# Substitutions in a minibinder against the ATP synthase epsilon chain

The target is the epsilon chain of ATP synthase from an Alphaproteobacteria bacterium. Its site combines largely hydrophobic strands, adjoining loops and a helical region rich in charged residues. The binder is a helical protein of 71 residues.

Target sequence: MRSPRPSGWPRKPPERARDAVAGRRHSSRDRAMSEAFQYELVTPERQVGDGEAVEIVLPGEEGDFGVLAGHAPVMAQLRPGLIEIRTREGEDFSRRVFVKGGFAQVSGERVILLVEECLDPAETSLEDLKKRIHAREIDLDDARDDLERAAAERDLAWMRALAEILERGI

Starting binder: MSILEKLLRNFGLRVLEDFLYRNPDATEEEIEERIEIYMDMMEAPMGGDPEMYQAIYEALEDLARRHLRRR

This is the structural model for those sequences.
Amino acid sequence: MRSPRPSGWPRKPPERARDAVAGRRHSSRDRAMSEAFQYELVTPERQVGDGEAVEIVLPGEEGDFGVLAGHAPVMAQLRPGLIEIRTREGEDFSRRVFVKGGFAQVSGERVILLVEECLDPAETSLEDLKKRIHAREIDLDDARDDLERAAAERDLAWMRALAEILERGI
Amino acid sequence: MSILEKLLRNFGLRVLEDFLYRNPDATEEEIEERIEIYMDMMEAPMGGDPEMYQAIYEALEDLARRHLRRR
């Protein structure tokens, strides 16, 4: 007798992946030798990018923090802000991506960045963004249930963070 | 529930809430497809943990069912 499980059935049985948190422990001196590590930047719909980096700076809820090769395992929630990726030692950050929030899983030689959405700040008009902020503030005032309120609050959080970045020139 | 599971569950709920807000007339099929896309992308972060997968999937389905009944 077949029935689809109404909720929660795995789409496929997961095979235990290699333990991505089984990481190397590196002294700070070893990390200064510009070891590269792998990263993935994903949204809930797709993988946005992947590659090698020598440093990634993340907008953690408790403050910005940097990740180098061999960083201790950590799982951190990300506030809306910039992810900055350095791909070569001795050079400036090669990539800056604004994210609307997310989560970082750091383990060994691999970093997974799960983000709600990515934006290029250079393609965002501050004037248009301010209009969107005002419209969303009205939506928050008019919210009729928790779903509408939560969505408006989340949108305001990232839009205000992006506006601040654009005003400062980061 | 582990810290990882709580974070991934909460992230998934936020993603689904945003989708439902932006698509108030989404069909049951469209909502299920959105949940499946999320779960597919999150398999690697979950490290292949079937109990975590099941728990998160159930939380997303519960939100979807509540939304559909309210309409």

All structures and binding effects described here are computed, not measured.

Initially, binder helix 1 runs from target M75 and F103, past L114 and V115, to R154 and R136. Helix 2 lies against the target's P44 loop. Each mutant is made from, and compared with, the best design so far, called the reference.

## R14→N

The R14→N mutant is predicted to bind much more strongly. In helix 1, R14 forms a salt bridge with target E116 but lies against the like-charged target R154. The neutral N14 only grazes E116. The binder shifts, gaining a hydrogen bond from its N10 to target Q77 and losing some packing on target P44. Relieved repulsion may contribute, but the benefit could depend on the new pose more than on asparagine itself. This mutant becomes the reference.

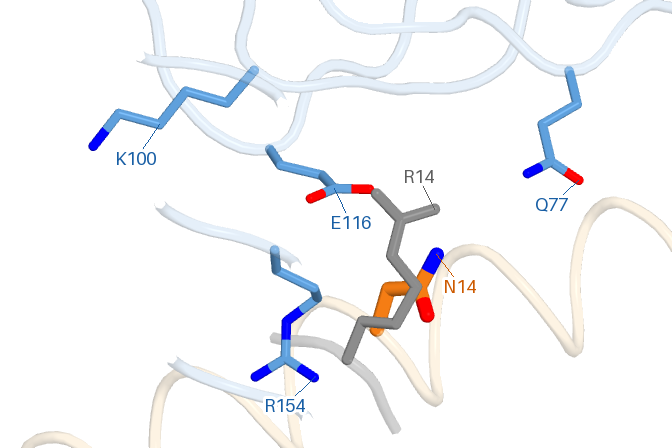
R14→N near target Q77, E116 and R154, with the old side chain gray, the new one orange and target residues blue. In every panel, a dashed line is a polar contact in that particular model; the description keeps to bonds found in a majority of the models.

## V15→A, E17→D, Y38→W and A44→E

V15→A, E17→D, Y38→W and A44→E: a much worse binder, by prediction. In helix 1, A15 contacts target P44 instead of E116, and the shorter D17 keeps the salt bridge to target R154 but loses target L147. In helix 2, W38 adds a hydrogen bond to the target P44 backbone, while E44 pairs with target R110 but approaches the like-charged E40. The pose shifts and binder N10 loses its hydrogen bond. No single substitution can be blamed, and none is kept.

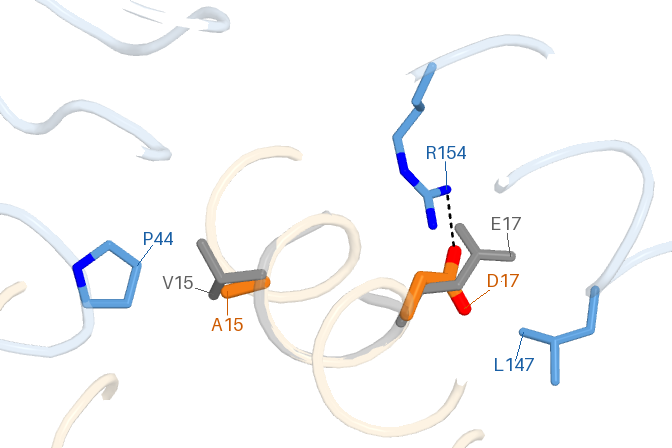
E17→D and V15→A with target P44, L147 and R154, the old binder overlaid on the new pose.

## L4→A, L7→M, V15→L and I37→F

The predicted effect of L4→A, L7→M, V15→L and I37→F is strongly negative. Near the start of helix 1, A4 loses contact with target F103 and M7 with target Q77, and the binder's N10 hydrogen bond disappears. L15 adds contact with target P44, which F37 touches as I37 does. Lost packing and hydrogen bonding may outweigh the addition, although the causes are not separated. The reference stands.

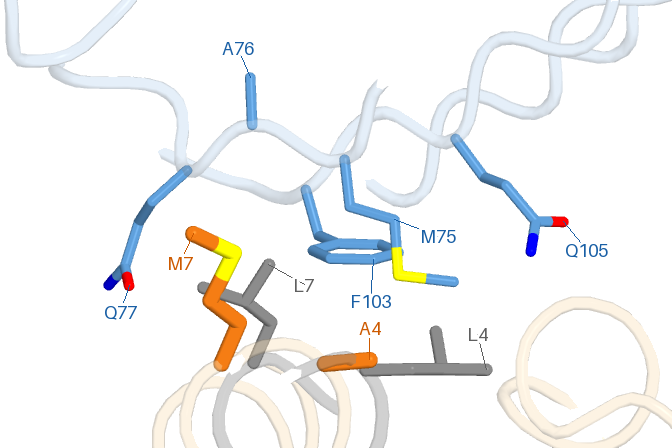
L7→M and L4→A with target M75, A76, Q77 and F103.

## F11→N

The F11→N mutant is expected to bind far less strongly. F11, midway along helix 1, rests on target G102, L114, V115 and E116. With asparagine, the model cannot place the binder reliably. A small polar side chain presumably cannot replace the ring on this largely nonpolar surface. F11 stays.

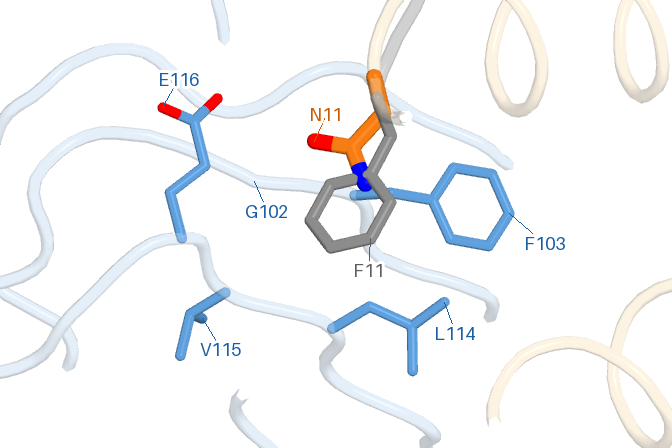
F11→N overlaid on the reference pose, with target G102, L114, V115 and E116.

## L4→Q

L4→Q: essentially no change in predicted binding. Glutamine keeps leucine's contact with target M75 but loses F103, while the backbone of binder P45 gains a hydrogen bond to target Q105. This end of helix 1 apparently tolerates some polarity. The substitution is not adopted.

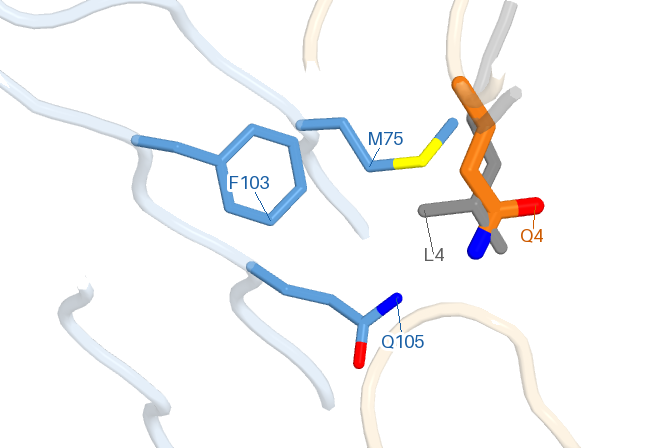
L4→Q with target M75, F103 and Q105.

## L4→S, L8→Q, M41→S and P45→Y

The modelled effect of L4→S, L8→Q, M41→S and P45→Y is negative. S4 loses target F103 and scarcely reaches M75, while Q8 retains F103. In helix 2, S41 trades methionine's packing on target V42, T43 and P44 for a hydrogen bond to the P44 backbone. Y45 leaves target F103 for V42, I112 and L114 and hydrogen-bonds to E40. The pose shifts. Replacing hydrophobic side chains with polar ones plausibly costs more than tyrosine adds, and the set is dropped.

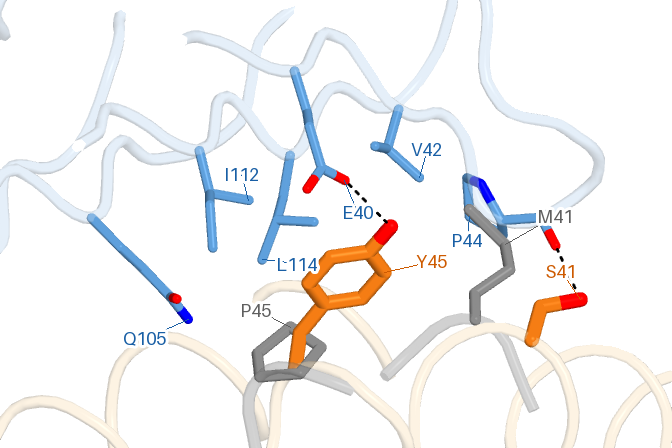
P45→Y and M41→S with target E40, V42, P44, I112 and L114, the old binder overlaid on the new pose.

## V15→M, R22→E, A44→L and P45→V

The mutant carrying V15→M, R22→E, A44→L and P45→V is predicted to bind more strongly. In helix 2, A44 only brushes target I112, whereas L44 packs against target V42. V45 extends proline's contact with target F103 to Q105, I112 and L114, and its backbone hydrogen-bonds to Q105. M15 stays on target E116. E22 gives up a salt bridge to target D155 and faces it with like charge, but removes a repulsion with target K100.

Fuller coverage of the hydrophobic strands is a plausible explanation, though no substitution is isolated. All four enter the new reference, in which binder N14 also hydrogen-bonds to target R154.

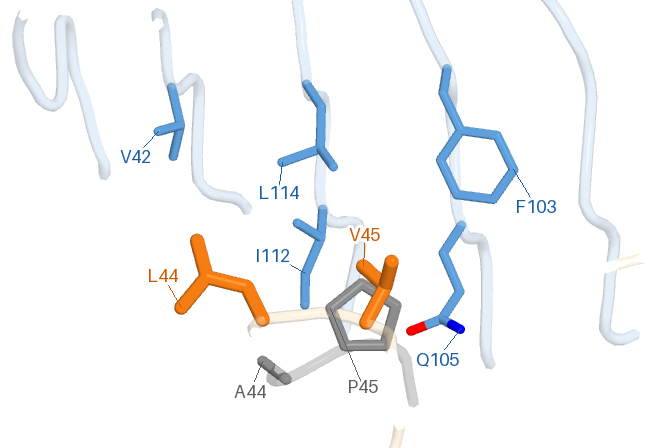
P45→V and A44→L with target V42, F103, Q105, I112 and L114.

## L4→Y, E17→L, Y21→K and L44→V

L4→Y, E17→L, Y21→K and L44→V: a worse binder in the model. L17 loses the salt bridge to target R154. K21 replaces tyrosine's hydrogen bond to target R136 with a like-charge approach and loses packing on L147 and E148, though it pairs with D155. Y4 adds a hydrogen bond to target Q105, and V44 contacts target I112 instead of V42. A poorer match to the target's arginines may explain the decline. The reference is unchanged.

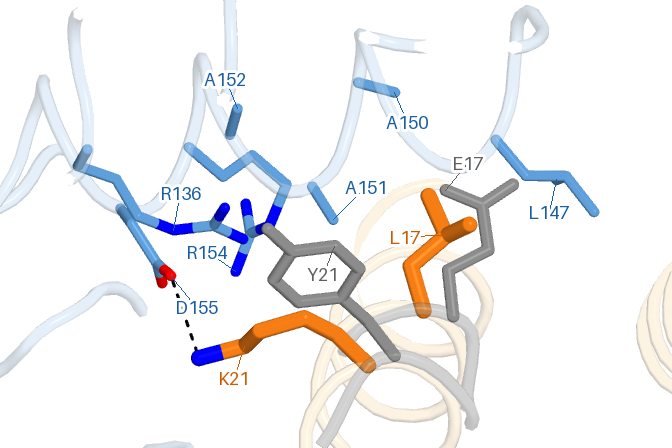
Y21→K and E17→L with target R136, L147, R154 and D155.

## L7→M

The computed effect of L7→M alone is neutral. Methionine keeps leucine's contact with target F103 and exchanges M75 for Q77, so either hydrophobic side chain seems adequate. This suggests it does not by itself explain the earlier combined loss, although the reference has since changed. L7 is retained.

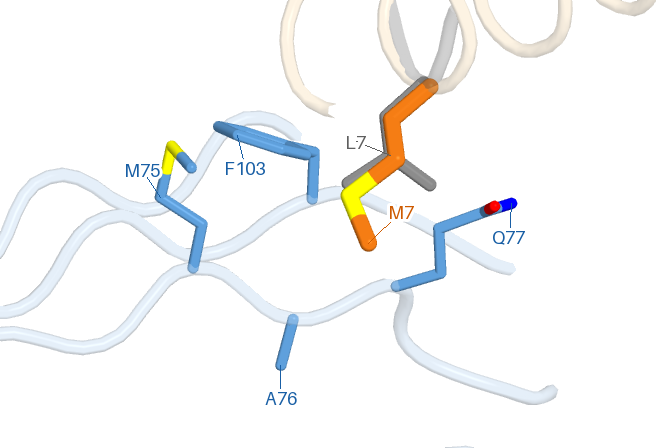
L7→M with target M75, A76, Q77 and F103.

## K6→R

The K6→R mutant is expected to bind about as strongly as the reference. Neither side chain at this helix 1 position contacts the target consistently, and the charge is conserved. K6 remains.

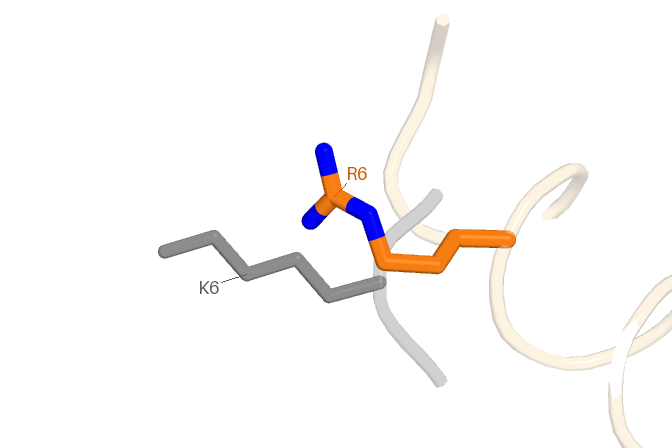
K6→R, with no target residue close enough to draw.

## I3→E

I3→E: little or no change in predicted binding. I3, at the start of helix 1, makes only glancing contact with target M75, and glutamate has no stable partner. There is apparently little to lose here. The substitution is not kept.

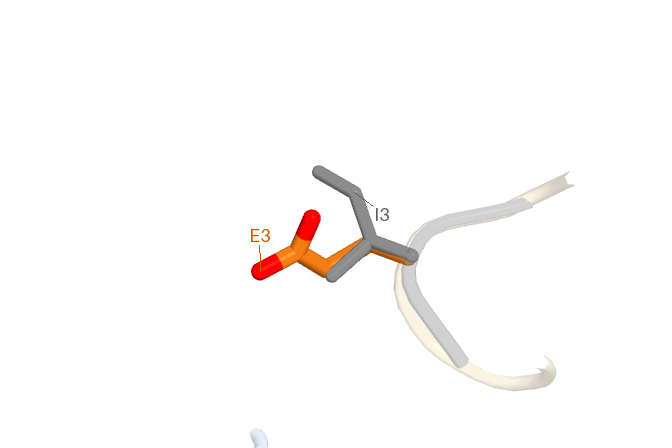
I3→E, the old binder overlaid on the new pose, with no target residue in range.

## I3→V, F11→L, D18→L and R34→L

The predicted effect of I3→V, F11→L, D18→L and R34→L is strongly negative. The binder adopts a different pose. L11 keeps target L114 but exchanges G102, F103 and V115 for M75 and Q105. L18 and L34 lose salt bridges to target R154 and E45, respectively, and V3 has no lasting contact. The result fits a need for F11, but the lost charge pairs could matter as well. All four are discarded.

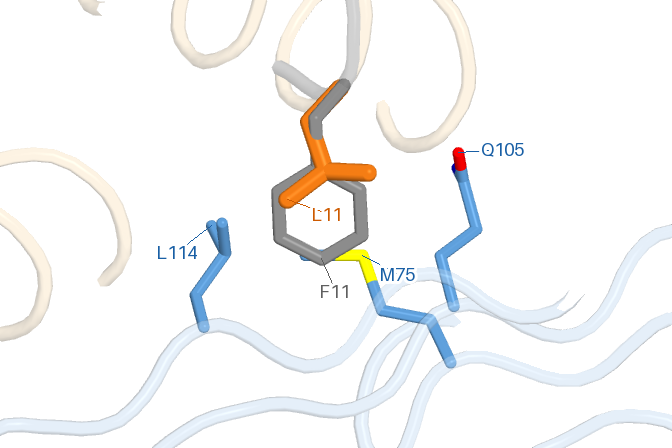
F11→L with target M75, Q105 and L114, the old binder overlaid on the new pose.

## E43→A

The E43→A mutant is predicted to match the reference in binding. E43, in helix 2, has no consistent partner, and alanine merely skims target W9 and P10, outside the main site. E43 stays.

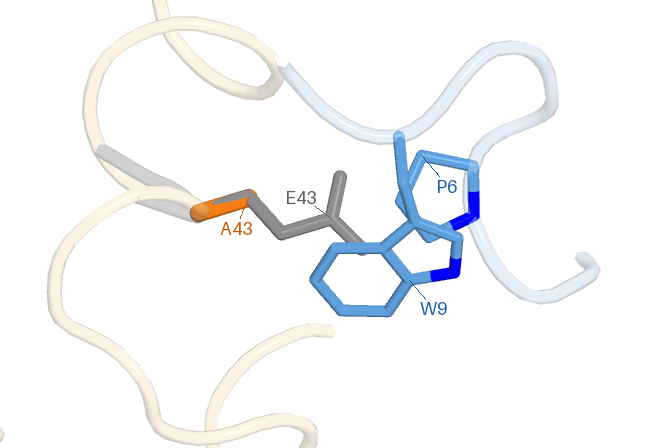
E43→A with target P6 and W9, the old binder overlaid on the new pose.

## R70→Q

R70→Q: no appreciable change in modelled binding. Glutamine removes the salt bridge from helix 3 to target D145 and forms nothing stable instead. This peripheral pair evidently contributes little, perhaps because water competes for both charges. The reference keeps R70.

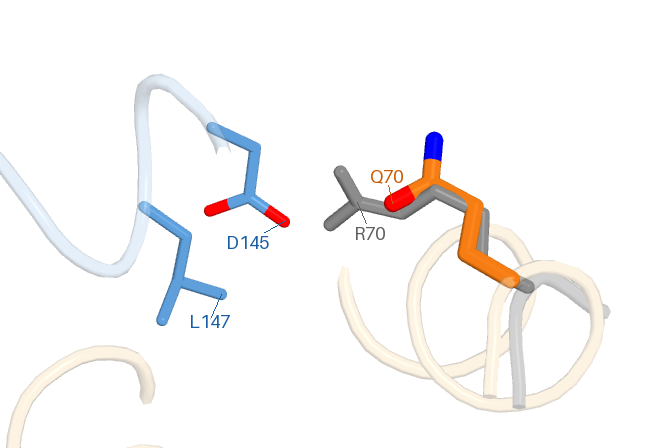
R70→Q with target D145 and L147.

## N10→D, N14→R, L44→I and R70→K

The expected effect of N10→D, N14→R, L44→I and R70→K is neutral. D10 loses the hydrogen bond to target Q77. R14 loses the one to target R154 but still packs there and forms a salt bridge with target E61. I44 adds target I112 to its V42 contact, and K70 preserves the pair with target D145. Gains and losses may cancel, and the cost of arginine at position 14 appears to depend on its surroundings. The set is not adopted.

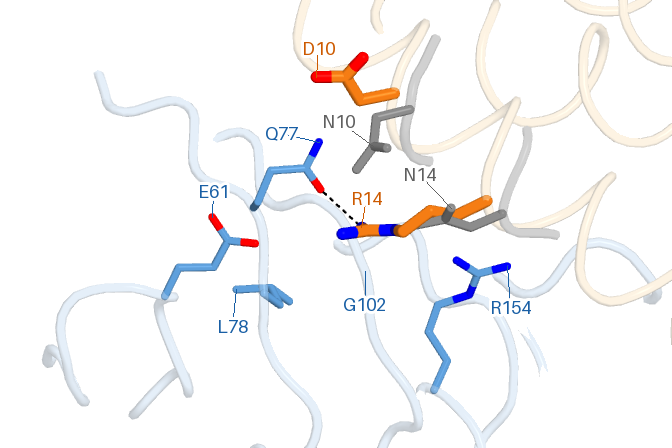
N14→R and N10→D with target E61, Q77 and R154.

## Resulting design

The best design carries R14→N, V15→M, R22→E, A44→L and P45→V. It is predicted to bind much more strongly than the starting binder, and its interface is modelled with confidence.

Final binder: MSILEKLLRNFGLNMLEDFLYENPDATEEEIEERIEIYMDMMELVMGGDPEMYQAIYEALEDLARRHLRRR

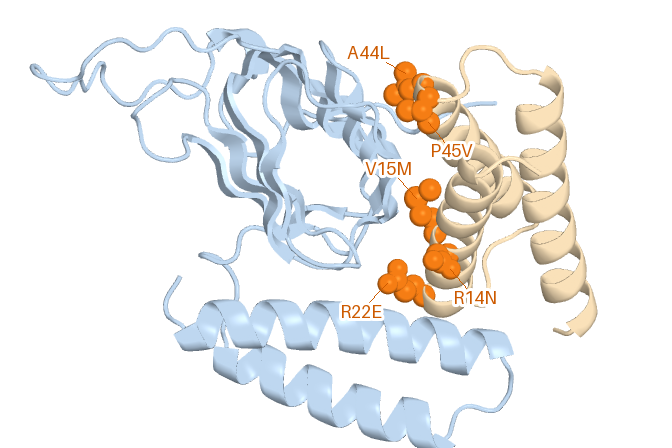
The final complex, with the target pale blue, the binder pale orange and the substituted side chains as orange spheres.

## What the predictions favor

The predictions favor hydrophobic coverage of the target's strands. Binder F11, on target G102, F103, L114 and V115, has the clearest support, and neutral N14 beside target R154 gives the only isolated gain. Evidence from combined substitutions also favors nonpolar M41, L44 and V45 across target V42, P44, I112 and L114, acidic E17 and D18 against target R154, and Y21 hydrogen-bonding to target R136.

Binder leucines 4, 7 and 8 cover target F103, with Q4 or M7 tolerated individually. Positions 3, 6, 43 and 70 are insensitive to the substitutions tried. The models disfavor a small polar residue at position 11, and combinations that strip hydrophobic packing or remove the acidic partners of target R154.